# A nanobody against a DUF4258 domain protein, swap by swap

The target, a DUF4258 domain-containing protein from a Candidatus Woesearchaeota archaeon: MEIIFTIHAELRLKRRKILPEEVMDAVKYPEKTIKKQGKYYYQKKLNRGMIEIVCEKTENSLNIITVYWL

The starting nanobody, numbered sequentially along its chain: QVQLVESVGGLVQPGDSLRLSCAASGPLPSNWPMAWFRQVPGKEREFVSHIFFAGFTVYADSVEGRFTISRDSAKRTVYLQMNTLAPEDTAAYYCAAPKSEYYSFSAPSSYASWGQGTLVTVSS

The site on the target combines helical residues (I7, E10, L11, L13, K14, P20, E21, M24), strand residues (E2, I3, I4, N63) and loop residues (F5, T6, I18, L19). The nanobody meets this mix of greasy and charged groups with its CDR2 and CDR3 loops.

Every structure here is a prediction, and every binding outcome is computed from one rather than measured. Each mutant is made from the best design so far, the incumbent, and compared with it.

## A54K/Y102L

In CDR2, A54 lies against target E10 and makes backbone hydrogen bonds to E10 and K14. In CDR3, Y102 touches target I4, T6 and N63, hydrogen-bonding to the last.

The mutant is predicted to bind more weakly and has no reliable placement. Lysine may crowd target K14 with a like charge, and leucine has no side-chain hydrogen bond to offer N63. The starting design stays.

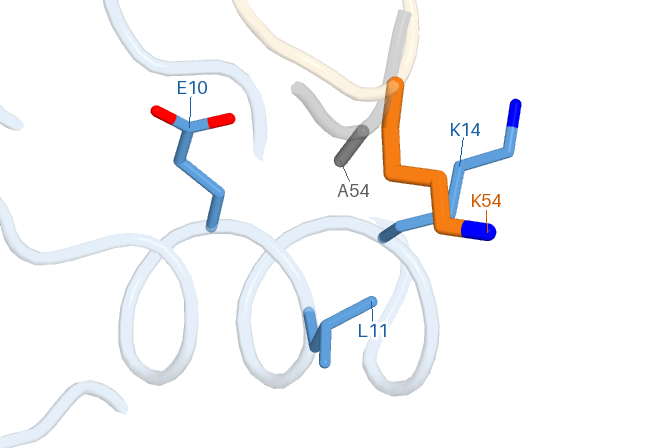
A54K near target E10, L11 and K14, with the old side chain gray, the new one orange and target residues blue. These views use one predicted model apiece and draw its polar contacts as dashes; the discussion ignores those that don't recur across predictions.

## Y102R

Here the tyrosine beside target I4, T6 and N63 changes alone.

The swap is predicted to improve binding, and the mutant becomes the incumbent. R102 keeps those partners, including the hydrogen bond to N63. Its neighbors gain more: E101 and Y103 form backbone-to-backbone hydrogen bonds with target I7 and F5, respectively, and F105 reaches F5. A flexible side chain that still donates a hydrogen bond probably lets CDR3 settle against the target's main chain.

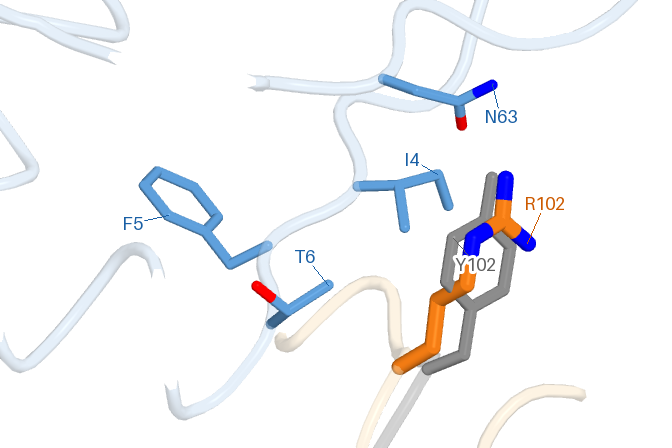
Y102R with target I4, F5, T6 and N63.

## S104D/F105M

Further along CDR3, S104 touches target E2, while F105 rests on target F5 and M24.

This pair scores far below the incumbent, with no dependable binding mode. Aspartate would put a negative charge beside E2, and methionine gives up a flat ring suited to the hydrophobic patch. Either could be responsible, and neither is kept.

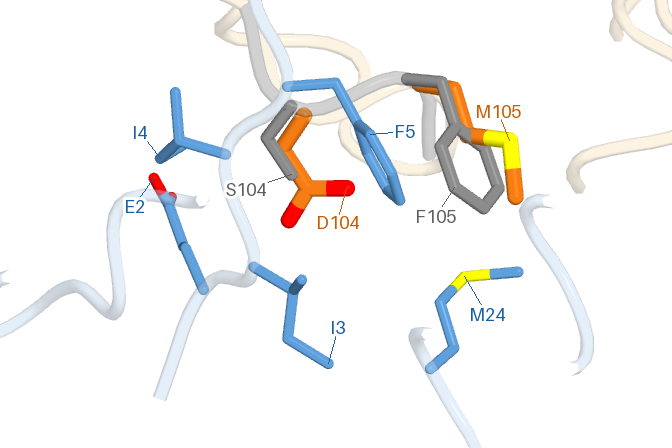
S104D/F105M with target E2, I3, I4, F5 and M24.

## F53S/F56S

Both rings belong to CDR2. F53 covers target I7 and L11, with a backbone hydrogen bond to E10, and F56 spans target L13, K14, L19 and P20.

The mutant is expected to be a much weaker binder and is dropped. Its position on the target is uncertain, but small polar serines would presumably leave much of this greasy surface uncovered.

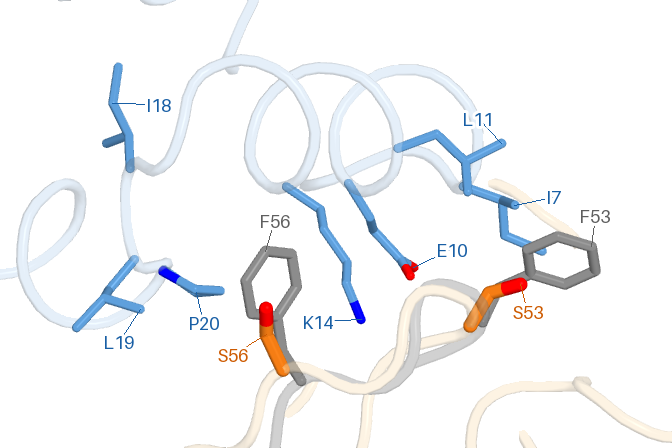
F53S/F56S with target I7, E10, L11, K14, L19 and P20.

## S104W/S109D

In CDR3, S104 sits against target E2, which S109 only grazes.

Binding is predicted to be weaker, so the incumbent stands. W104 reaches target I3 and M24 as well as E2, while D109 makes no lasting contact. Meanwhile E101 loses its backbone bond to target I7, and R102 leaves T6. The large ring may win its contacts by displacing the loop, though D109 could also be repelled by E2.

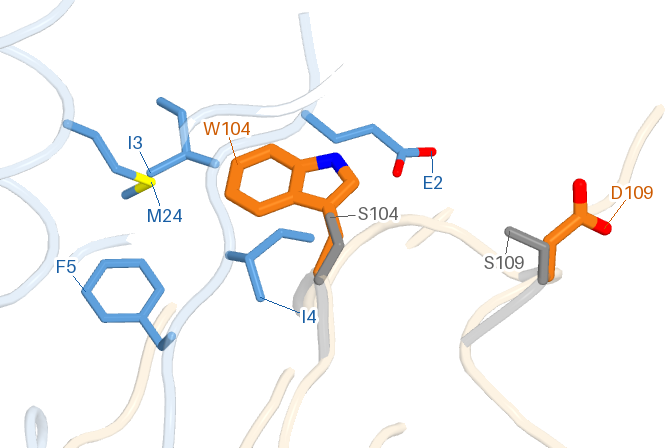
S104W/S109D with target E2, I3, I4, F5 and M24.

## F52Y/Y103F

F52 in CDR2 nestles among target F5, E10 and P20. Y103 in CDR3 pairs its backbone with F5 and hydrogen-bonds to E10.

The mutant scores below the incumbent and is set aside, with no trustworthy model of the complex. In effect, a hydroxyl moves between rings. It may be hard to accommodate at 52, or missed at 103 as a partner for E10.

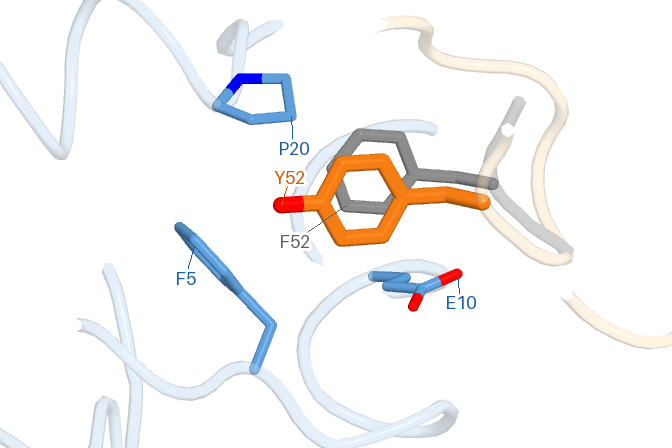
F52Y with target F5, E10 and P20.

## F53Y/E101D

F53 lies over target I7 and L11 and bonds to E10 through the backbone. E101 in CDR3 also touches I7 and pairs with its main chain.

The mutant is predicted to bind more tightly and takes over as incumbent. Both swaps are conservative, keeping a ring at 53 and an acid at 101. Their contacts are unchanged and do not explain the gain, and neither swap can be credited alone.

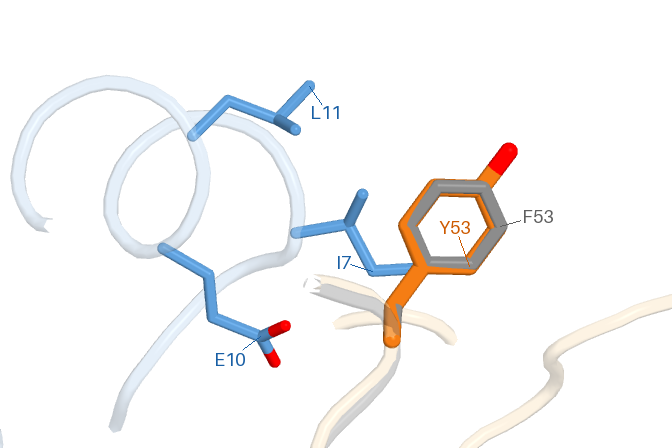
F53Y with target I7, E10 and L11.

## W32I/F56V

W32 in CDR1 leans on target I7, and F56 covers target L13, K14, L19 and P20.

Together the swaps are predicted to impair binding severely, and they are discarded. No clear docking arrangement emerges. Both replacements are hydrophobic but smaller and branched, so reach and shape seem to matter at one or both positions.

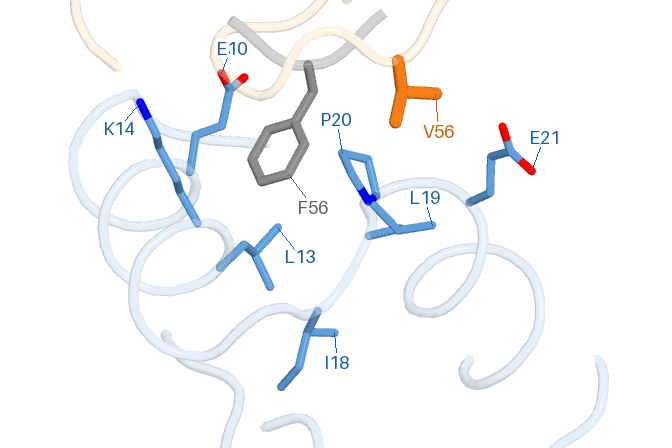
F56V with target L13, K14, I18, L19 and P20.

## F52H/Y103K

In the incumbent, F52 touches target E10 and P20, while Y103 hydrogen-bonds to E10 and the F5 backbone.

This mutant scores far lower and cannot be placed with confidence, leaving the incumbent unchanged. Histidine is smaller and more polar than phenylalanine. Lysine could in principle pair with E10, but may be a poor substitute for a rigid ring.

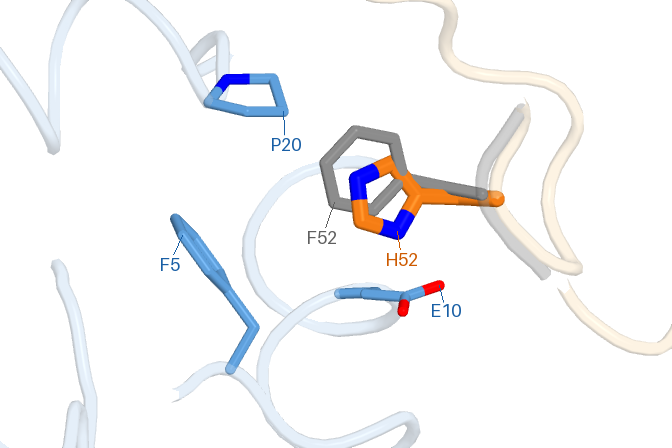
F52H, laid onto the earlier design's pose, with target F5, E10 and P20.

## F52L/S109V

F52 again starts against target E10 and P20. S109 by now donates a hydrogen bond to target E2.

The result is expected to be a far weaker binder, without a settled orientation, and is not kept. Leucine lacks the flat aromatic face, and valine lacks the hydroxyl. Every replacement of F52 accompanies a loss, though always with a second swap that could be the cause.

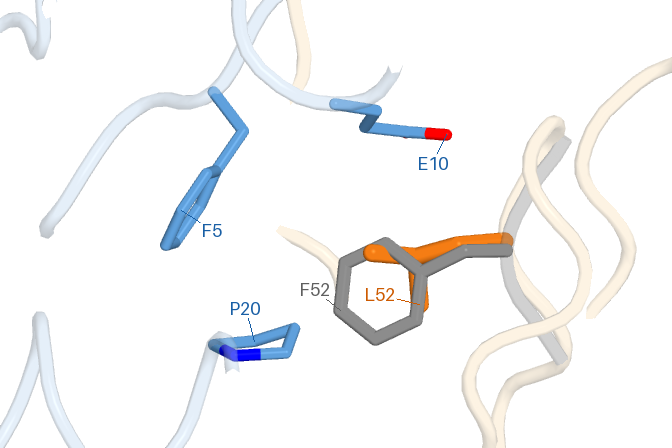
F52L with target F5, E10 and P20.

## Y53H/S104K

Y53 covers target I7 and L11 and keeps the backbone bond to E10. S104 touches target E2 and hydrogen-bonds to the I3 backbone.

Predicted binding is much weaker, the complex is poorly defined, and the incumbent remains. Histidine probably suits the aliphatic pair less well than tyrosine or phenylalanine. Lysine complements the charge of E2, but is unlikely to reproduce serine's short link to I3.

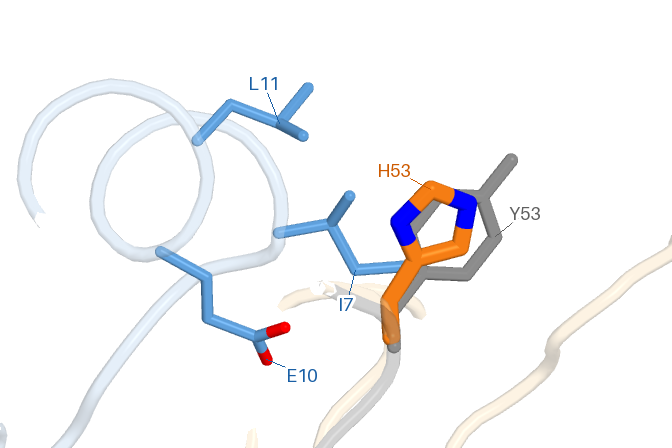
Y53H with target I7, E10 and L11.

## Y103R/S110N

Y103 hydrogen-bonds to target E10 and the F5 backbone, whereas S110, also in CDR3, has no regular partner on the target.

The mutant scores well below the incumbent and is rejected, again without a credible placement. Position 103 is the likelier cause, since it holds the contacts. As with lysine, a positive charge near E10 does not appear to replace tyrosine.

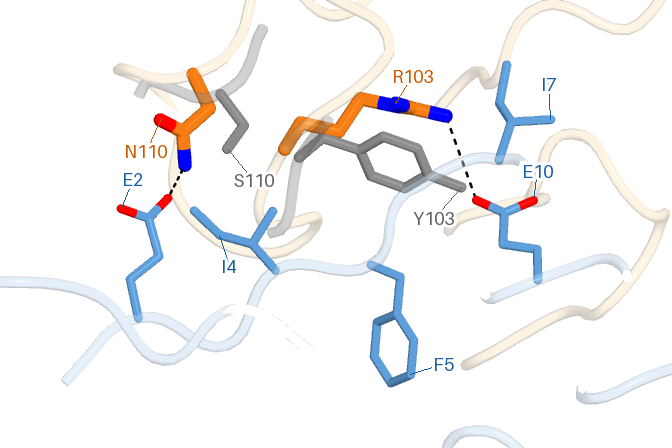
Y103R/S110N with target E2, I4, F5, I7 and E10.

## A54L/S104Y

A54 now lies against both target E10 and K14, its backbone bonds to them intact. S104 adjoins target E2 and bonds to the I3 backbone.

These swaps are predicted to impair binding greatly and are not carried forward. The geometry is unresolved, but both add bulk where a small residue makes close hydrogen bonds. Since a mutant with tryptophan at 104 still docks, crowding at 54 is a reasonable suspect.

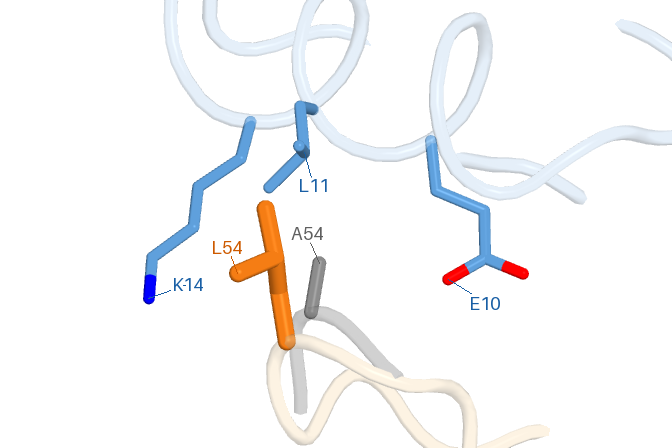
A54L, laid onto the earlier design's pose, with target E10, L11 and K14.

## A54W/R102L

A54 is tucked against target E10 and K14. R102 runs along target I4 and T6 and hydrogen-bonds to N63.

The mutant is predicted to bind far more weakly, with no convincing fit, so the incumbent holds. Lysine, leucine and tryptophan at 54 all accompany losses, suggesting little spare room. Leucine at 102 appears only alongside a swap at 54, so its own cost is unknown.

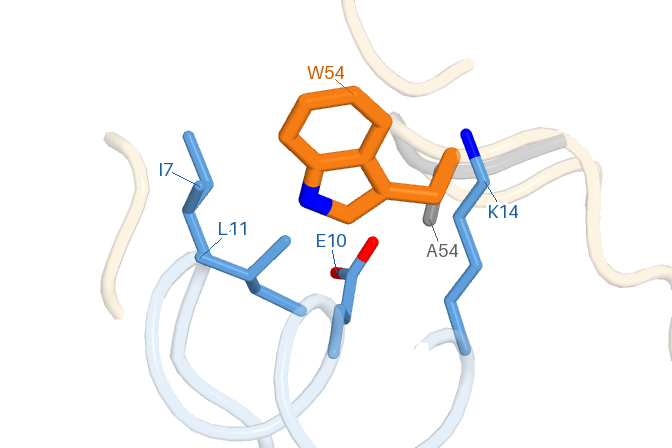
A54W with target I7, E10, L11 and K14.

## S106N/A107S

These CDR3 residues sit at the edge of the interface. S106 has no persistent target contact, and A107 just brushes target E2.

The mutant is expected to be a stronger binder and becomes the incumbent. S107 hydrogen-bonds to E2, and N106 lightly touches target M24. The added hydroxyl is a plausible source of the gain, though it is not tested alone. The improvement comes despite framework E64 approaching the like charge of target E21.

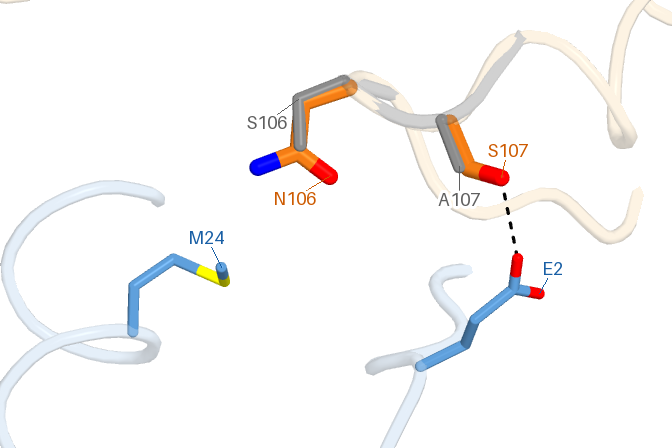
S106N/A107S with target E2 and M24.

## V58L/A112G

V58 in CDR2 touches target E21, while A112 in CDR3 makes no stable contact with the target.

The pair scores below the incumbent and is not adopted. L58 reaches target M24 as well as E21, and G112 stays out of contact. Binder P33 meets target I7 and E64 moves away from E21, but S109 loses its hydrogen bond to target E2. That loss may outweigh the gains, or glycine may loosen the loop.

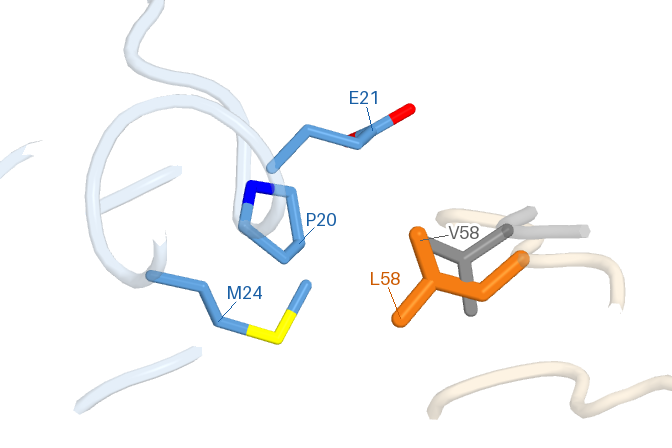
V58L with target P20, E21 and M24.

## The resulting design

The best design overall carries F53Y/E101D/Y102R/S106N/A107S: QVQLVESVGGLVQPGDSLRLSCAASGPLPSNWPMAWFRQVPGKEREFVSHIFYAGFTVYADSVEGRFTISRDSAKRTVYLQMNTLAPEDTAAYYCAAPKSDRYSFNSPSSYASWGQGTLVTVSS

It is predicted to bind far more tightly than the starting nanobody, although its modelled interface is only moderately confident.

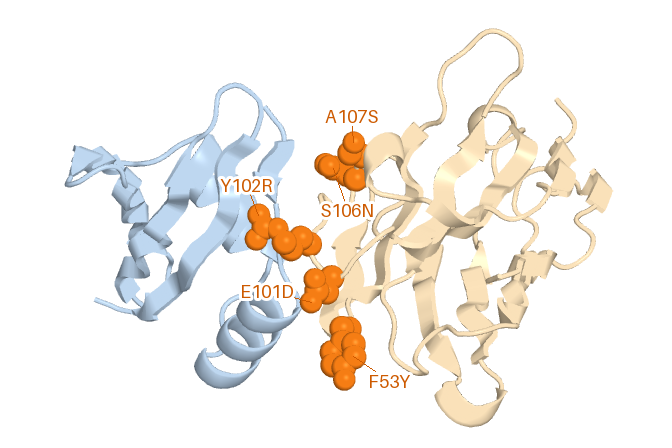
The whole final complex, with the target pale blue, the binder pale orange and side chains that differ from the start as orange spheres.

## What this target wants

The predictions favor aromatic side chains over the target's hydrophobic patches: F52 against F5 and P20, Y53 over I7 and L11, F56 across L13, L19 and P20, W32 on I7, and F105 on F5 and M24. Between the CDR2 rings, they favor a small alanine at 54, where the backbone bonds to target E10 and K14.

In CDR3, they favor close backbone pairing, of D101 with target I7 and of Y103 with target F5. Tyrosine at 103 also supplies a hydrogen bond to target E10. Arginine at 102, lying along target I4 and T6, is the only swap shown to help the prediction by itself. Around target E2 and I3, the preference is for small hydrogen-bonding side chains, the serines at 104, 107 and 109.

The predictions argue against shrinking the aromatic residues, enlarging 54 or 104, replacing Y103, and placing acids beside target E2. These cautions rest on paired swaps, so they are less certain for any single position. Extra contacts are not enough either: both mutants that add hydrophobic contact while losing a CDR3 hydrogen bond are predicted to bind more weakly.